A single methionine lies amid the short strands that form this site on archaeal translation initiation factor 5A, with a leucine, a tyrosine and several polar side chains around it. The binder is a nanobody, altered through successive mutants, each compared with the best design so far, called the parent. All structures and effects come from structure prediction, and real binding may differ.

Target sequence: MGWQEAEVRELKVGRYMMVDETPCKIMEINLSKPGKHGEAKARIVAIGIFDNQKKSVVFPVKHKVKVPIIEKKNAQVLSVANNEAQLMDSETYETFVLPLEPDQIDKVKPGTEVSYWEAMGTRRIMLQN

Starting nanobody: EVQLQESGGGLVQAGGSLRLSCAASGSISGAVAAGWYRQAPGKQREVVAVIISDGSTRYVDSVKGRFTISRDNAKNTVYLQMNSLKPEDTAVYYCNVLFALSRGGEEWGKGTLVTVSS

The two are predicted to dock like this:
Amino acid sequence: MGWQEAEVRELKVGRYMMVDETPCKIMEINLSKPGKHGEAKARIVAIGIFDNQKKSVVFPVKHKVKVPIIEKKNAQVLSVANNEAQLMDSETYETFVLPLEPDQIDKVKPGTEVSYWEAMGTRRIMLQN
Amino acid sequence: EVQLQESGGGLVQAGGSLRLSCAASGSISGAVAAGWYRQAPGKQREVVAVIISDGSTRYVDSVKGRFTISRDNAKNTVYLQMNSLKPEDTAVYYCNVLFALSRGGEEWGKGTLVTVSS
């Protein structure tokens, strides 16, 4: 399944949710109650963890959303070419190729280990600052 | 283009041993990794063992201590020594050789059947 269900009222800044099938990190939550008879609603600003796109949604606080299961994994770098890294997962030994972001190109070298995140079938190299 | 051919499979009693060989049609000295994978009937292909260009090896937990991967670059051959075989090891075993991105390519063999009888 790759995700768990939660009510919007359970969400917190710094946690994750799915927006338009995209795993996002929650940056802001603003609660409001429109009118004296309306259900409380949350305005949520989130950033996609793989595409860095800012998203804004409004839901009732009892609304259920998907919370992605995000796995933080390690991989060994086998080779690097054309701003891509050929990796082998350190636990499963699966091999795969991921693109390097501009700030990663000089830091990701063959023979080293890197961290990557996986959620909903998508992977991204996540270097430690 | 490198072609891979496995050999050494067959029928063996539980507790027995087999040695699989994977002969390459060309040089594998430049490969960044080589490995053995297996696929049992009705299951997905899974990794068994990997050997990396620095000589280090990796094994799935179910075969640790029983299987040994090695390679001989002079003979362009990858080996899998399988000891203390169990019925659960029954599968088609595939050789894999992975070349660096600049060369491009991952090469697979056609597979060799290993059957372990109880």

Numbering runs sequentially along each chain. Initially, the binder's V32 in CDR1 rests on target L78, and its framework V47 on Y93. In CDR2, I52 meets M88, while R58 hydrogen-bonds to Q76 and lies against Y93. CDR3 sets L98 against Q86 and T95, and L101 against E84, A85, Q86 and V97. Backbone hydrogen bonds link binder F99 to Q86 and binder L101 to S79.

## I52L and L98E

This pair of swaps is predicted to weaken binding, and the mutant cannot be placed reliably. Position 52 stays hydrophobic beside target M88, but position 98 brings a charge to where leucine covered Q86 and T95. Partly burying a carboxylate is plausibly the greater cost.

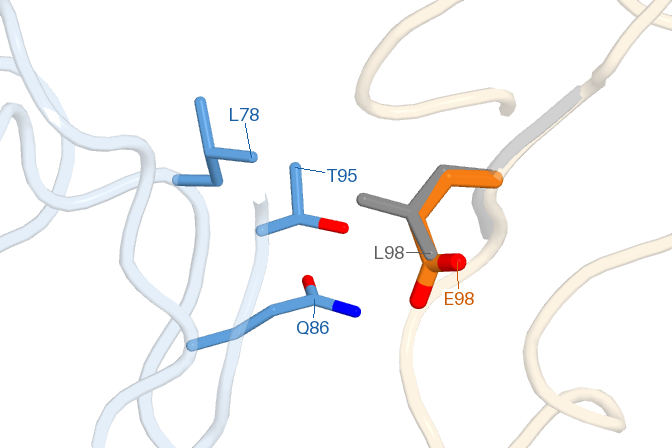
L98E on the parent's pose near L78, Q86 and T95, with the old side chain gray, the new one orange and target residues blue. Only one of the repeated predictions is pictured each time, with dashes for its possible hydrogen bonds; the description keeps to bonds found in a majority of the models.

## A100P, S102V and E106L

With these CDR3 swaps, the modelled interaction gets stronger, and all three are carried forward. Position 100 still grazes target S79 and Q86, V102 brushes N82 as well as A81, and position 106 loses its faint contact with T95. Such small changes explain little, though proline may stiffen the loop.

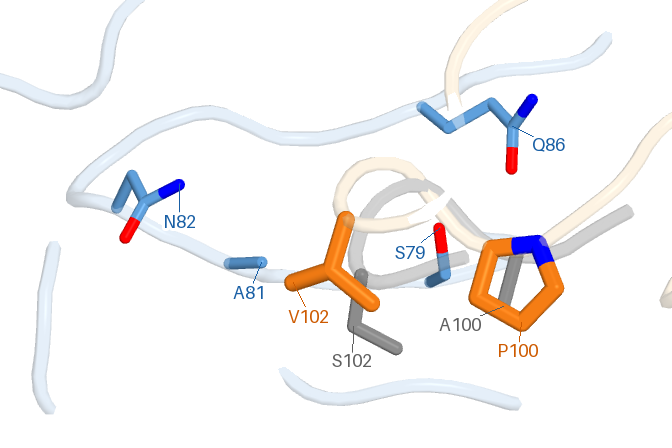
A100P and S102V beside target S79, A81, N82 and Q86.

## V32R, L98Y and P100G

Together, V32R, L98Y and P100G are computed to be highly unfavorable. No dependable pose emerges. Arginine and tyrosine may crowd the places where valine met target L78 and leucine met T95, while glycine could loosen CDR3.

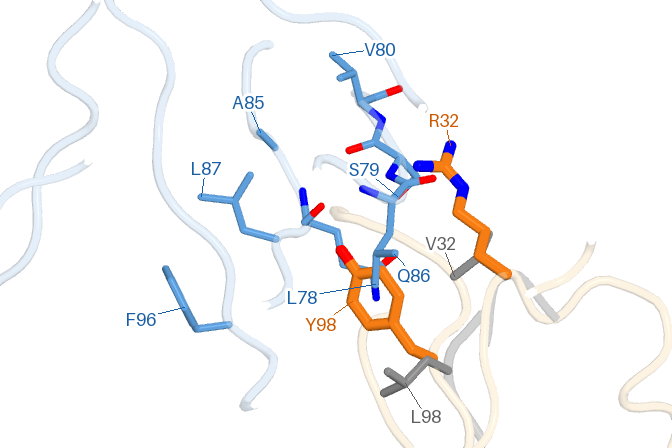
L98Y and V32R on the parent's pose near target L78, S79 and Q86.

## V32T and I52T

Introducing two threonines is expected to hurt considerably, leaving the binding mode uncertain. Threonine keeps the branched shape of valine and isoleucine but adds a hydroxyl. The old partners, target L78 and M88, offer it little hydrogen bonding, which suggests that this patch prefers nonpolar cover.

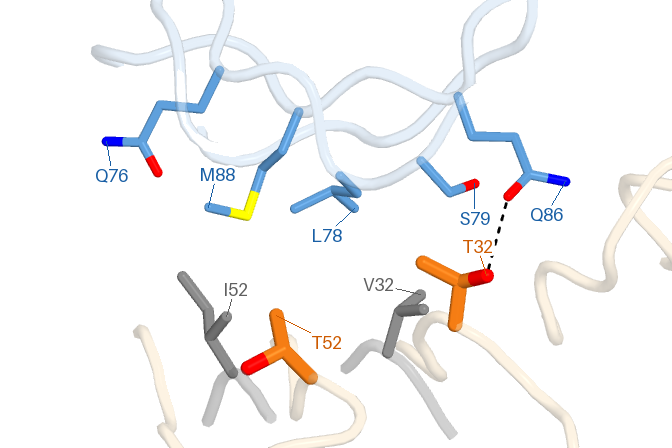
V32T and I52T near target L78 and M88.

## V50Y and L101Y

The mutant carrying V50Y and L101Y ranks far worse and has no settled pose. Binder V50 had touched M88, and L101 had nestled among target A81, E84, A85, Q86 and V97. Either ring could be too large for its place.

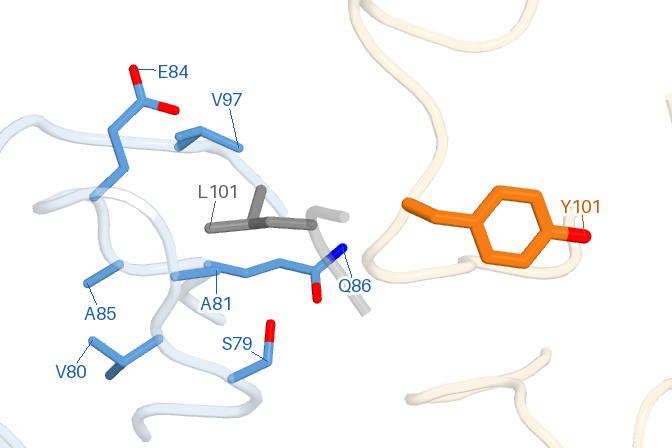
L101Y on the parent's pose among target A81, E84, A85, Q86 and V97.

## R58Y and L98N

R58Y with L98N is predicted to weaken binding greatly. Y58 lies against target M88, giving up arginine's hydrogen bond to Q76 and its contact with Y93. N98 hydrogen-bonds to T95 in place of leucine's nonpolar contact, and binder I52 gains L78. The new contacts apparently do not repay the losses.

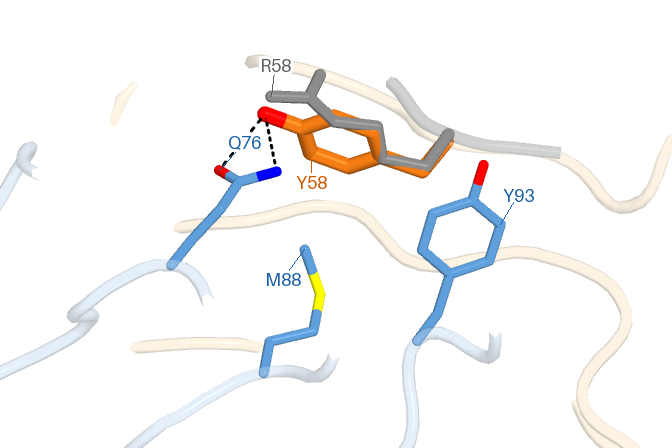
R58Y with target Q76, M88 and Y93.

## A33L and I52L

Leucines at 33 and 52 are computed to be favorable, and this mutant becomes the parent. Where alanine only skimmed target L78, L33 also reaches lightly to M88 and T95, while L52 keeps the contact with M88. Fuller hydrophobic cover may explain the gain. I52L is tolerated here, pointing to L98E as the likelier liability in the first mutant.

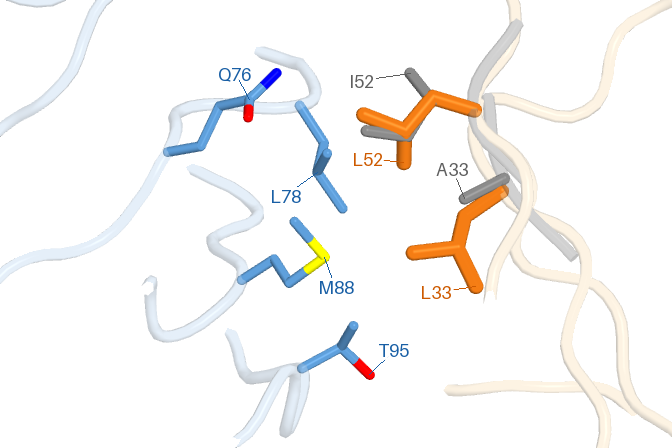
I52L and A33L around target L78, M88 and T95.

## F99N, L101R and R103N

After these three CDR3 swaps, the modelled interaction gets much weaker and the placement doubtful. In the parent, R103 forms a salt bridge with target E84 and leans on V97, L101 touches A81, and the F99 backbone bonds to Q86. Asparagine cannot make that salt bridge, and arginine at 101 evidently does not rescue the combination.

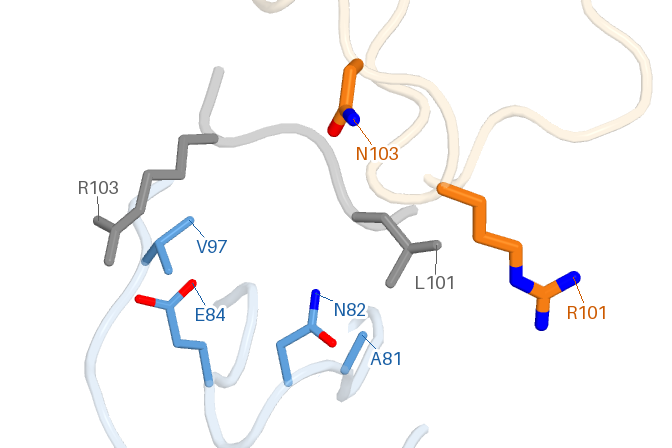
L101R and R103N on the parent's pose near target A81, E84 and V97.

## R58F, F99Y and L101V

Combining R58F, F99Y and L101V is expected to hurt badly, with no trustworthy complex predicted. Phenylalanine cannot reproduce arginine's hydrogen bond to target Q76, and valine may fall short of A81. Tyrosine could in principle keep the backbone bond to Q86.

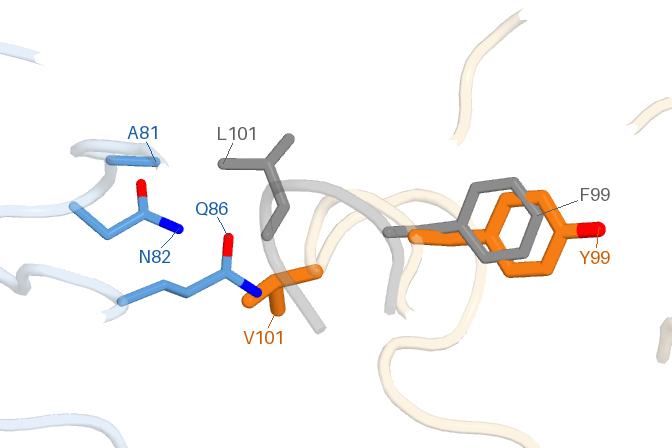
L101V and F99Y on the parent's pose near target A81, N82 and Q86.

## L33N, L52I, L98D and V102S

These four swaps yield a mutant that ranks far worse and docks ambiguously. Positions 52 and 102 merely regain their starting residues. Suspicion therefore falls on asparagine near target L78 and M88, and on aspartate where leucine covered Q86 and T95.

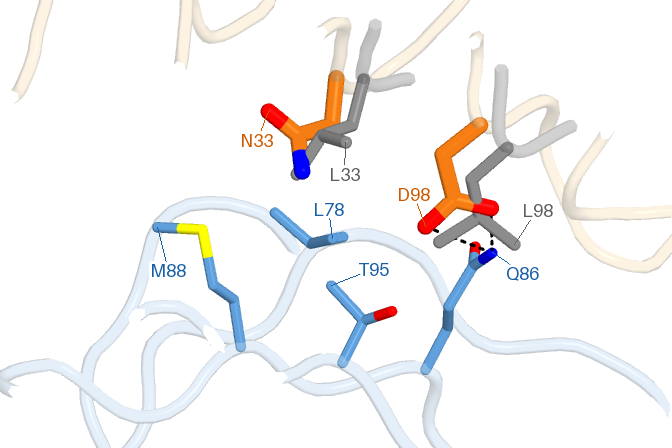
L98D and L33N beside target L78, Q86, M88 and T95.

## V32Q, L52V, L98I and L101V

This set is predicted to weaken binding sharply, and its pose is unreliable. Glutamine puts a polar group by target L78. The other swaps stay hydrophobic but shorten or reshape the leucines meeting M88, Q86, T95 and A81, so shape may matter as well as polarity.

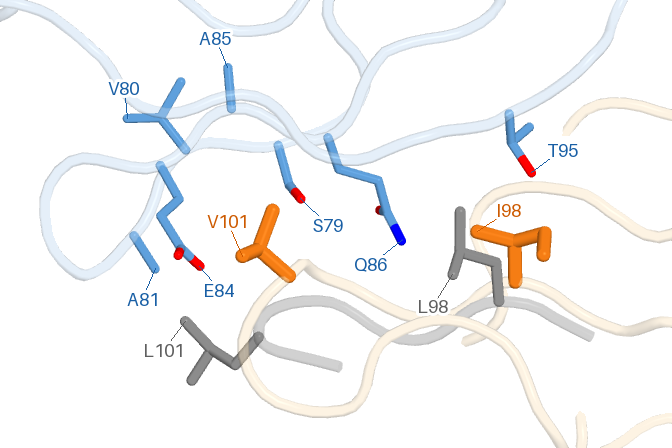
L101V and L98I near target A81, Q86 and T95.

## L98D, L101N and R103Y

L98D, L101N and R103Y are computed to be strongly unfavorable as a group. The mutant finds no clear position. CDR3 loses the leucines that met target Q86, T95 and A81, along with the charge that paired with E84, and any of these losses could contribute.

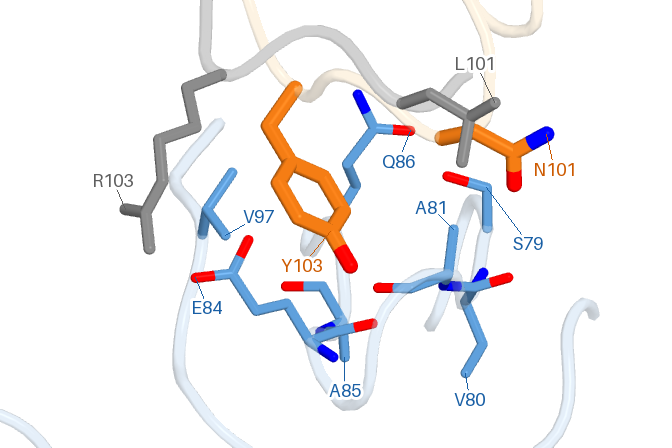
R103Y and L101N on the parent's pose near target A81, E84 and V97.

## V50A and R58T

Shortening these two CDR2 side chains makes the modelled interaction much weaker, with no convincing pose. Binder V50 only brushes M88 in this parent. Losing the long reach of R58 to target Q76 and Y93 thus seems the likelier cause, although V50 may also support its neighbors.

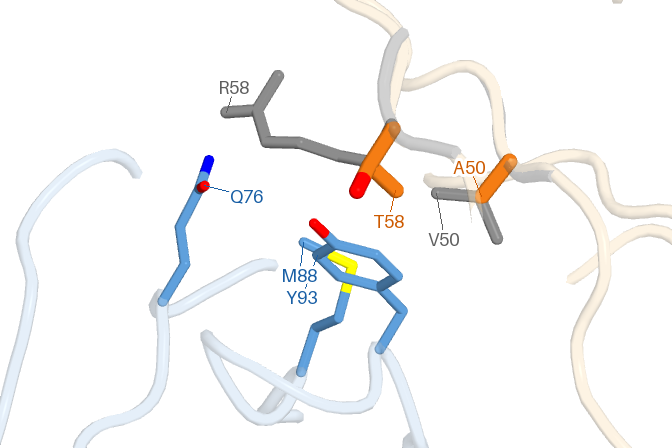
R58T and V50A on the parent's pose near target Q76, M88 and Y93.

## L33M, F99Q, P100T and R103K

The mutant with these swaps ranks far worse, and its orientation is unresolved. Methionine stays nonpolar near target M88, and lysine keeps a charge suited to E84. The old contacts offer no clear explanation, though replacing F99 and P100 might disturb the backbone that bonds to Q86.

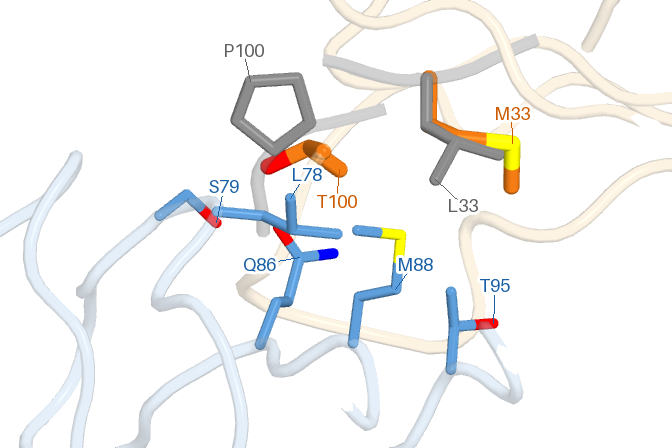
L33M and P100T on the parent's pose near target L78, S79, Q86 and M88.

## L33I, R58S and L101E

Making L33I, R58S and L101E together is expected to hurt severely. No firm placement results. Serine is probably too short for target Q76 and Y93, glutamate replaces the leucine on A81 close to acidic E84, and isoleucine reshapes a light contact with L78 and M88.

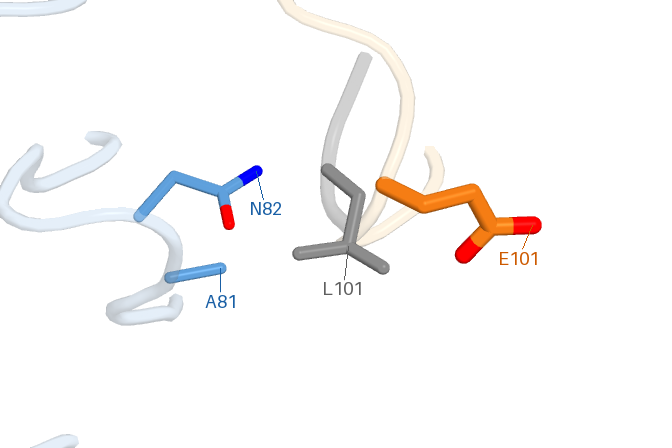
L101E on the parent's pose beside target A81 and N82.

## A34K, S53L, D54S and V102E

These swaps are predicted to strengthen binding, and all four pass into the parent. Positions 34, 53 and 54 make no consistent target contact before or after. Position 102 trades a faint touch on target Q86 for one on A81, while L101 loses its contact with A81. The contacts do not account for the gain, which may be indirect.

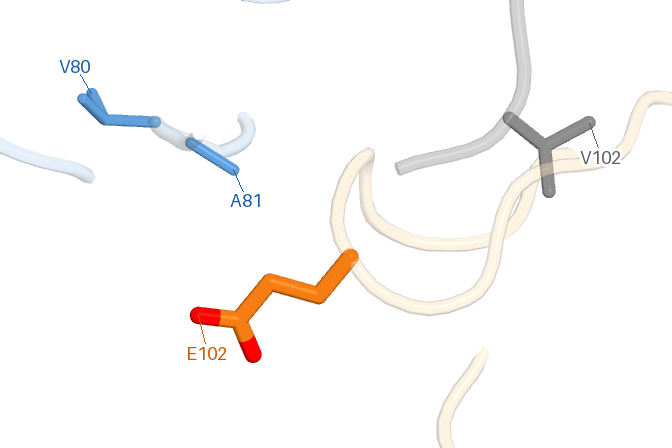
V102E near target V80 and A81, with the old binder laid onto the new pose.

## V32I, L33F, Y59V and L98H

With V32I, L33F, Y59V and L98H, the modelled interaction becomes far weaker and the pose indefinite. Parent L33 now sits against target M88, beside V32 on L78, so enlarging both may cause crowding. Histidine alters the fit at Q86 and T95, whereas Y59 had only grazed Y93.

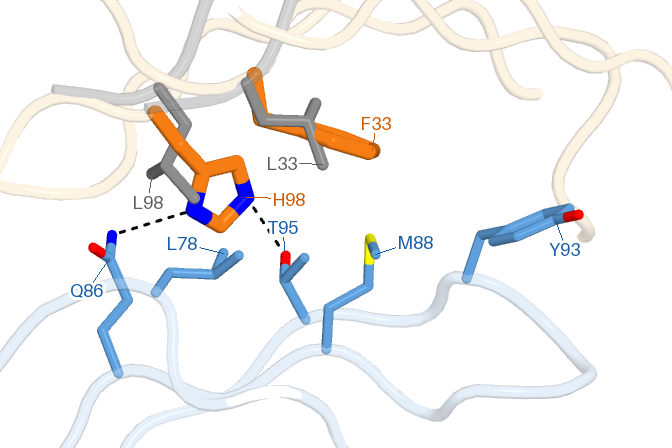
L98H and L33F among target L78, Q86, M88 and T95.

## L33Y, R58E, F99L and L101Q

This combination is computed to be very unfavorable, giving no credible pose. It adds bulk at target M88, reverses the charge facing Q76 and Y93, and changes the residue whose backbone bonds to Q86. Glutamine also replaces a leucine that lies across E84, A85, Q86 and V97, with its backbone bonded to S79.

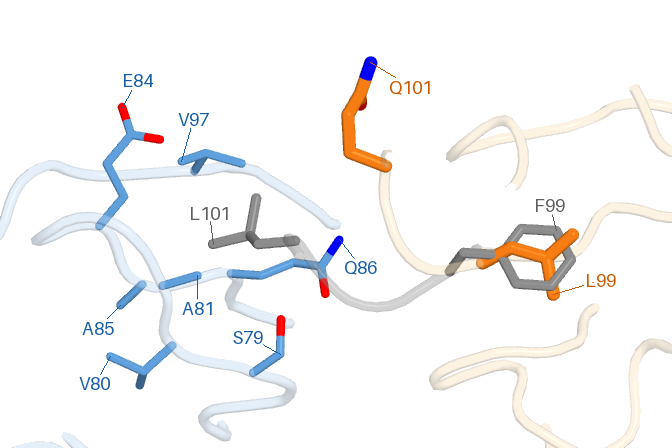
L101Q and F99L on the parent's pose near target S79, E84, Q86 and V97.

## The resulting design

The best design carries A33L, A34K, I52L, S53L, D54S, A100P, S102E and E106L. It ranks far better than the start, and its predicted interface is moderately confident.

Final nanobody: EVQLQESGGGLVQAGGSLRLSCAASGSISGAVLKGWYRQAPGKQREVVAVILLSGSTRYVDSVKGRFTISRDNAKNTVYLQMNSLKPEDTAVYYCNVLFPLERGGLEWGKGTLVTVSS

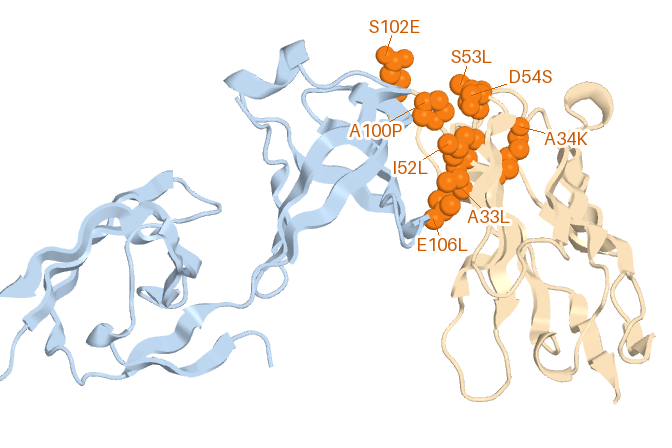
The whole final complex, with the target pale blue, the binder pale orange and side chains that differ from the start as orange spheres.

Because swaps always came in groups, individual preferences remain inferences. The predictions favor medium-sized aliphatic residues over the target's hydrophobic patch: binder V32 on L78, L33 and L52 on M88, and V47 on Y93. They favor arginine at 58, long enough to lie along Y93 and hydrogen-bond to Q76. In CDR3, they favor L98 over Q86 and T95, L101 across E84, A85, Q86 and V97, and backbone bonds from F99 to Q86 and from L101 to S79.

Every mutant altering binder position 32, 50, 58, 98, 99, 101 or 103 ranks worse. The predictions argue against polar, charged or aromatic replacements for the aliphatic contacts, and against losing R58. They leave more freedom at peripheral positions such as 34, 53, 54, 102 and 106.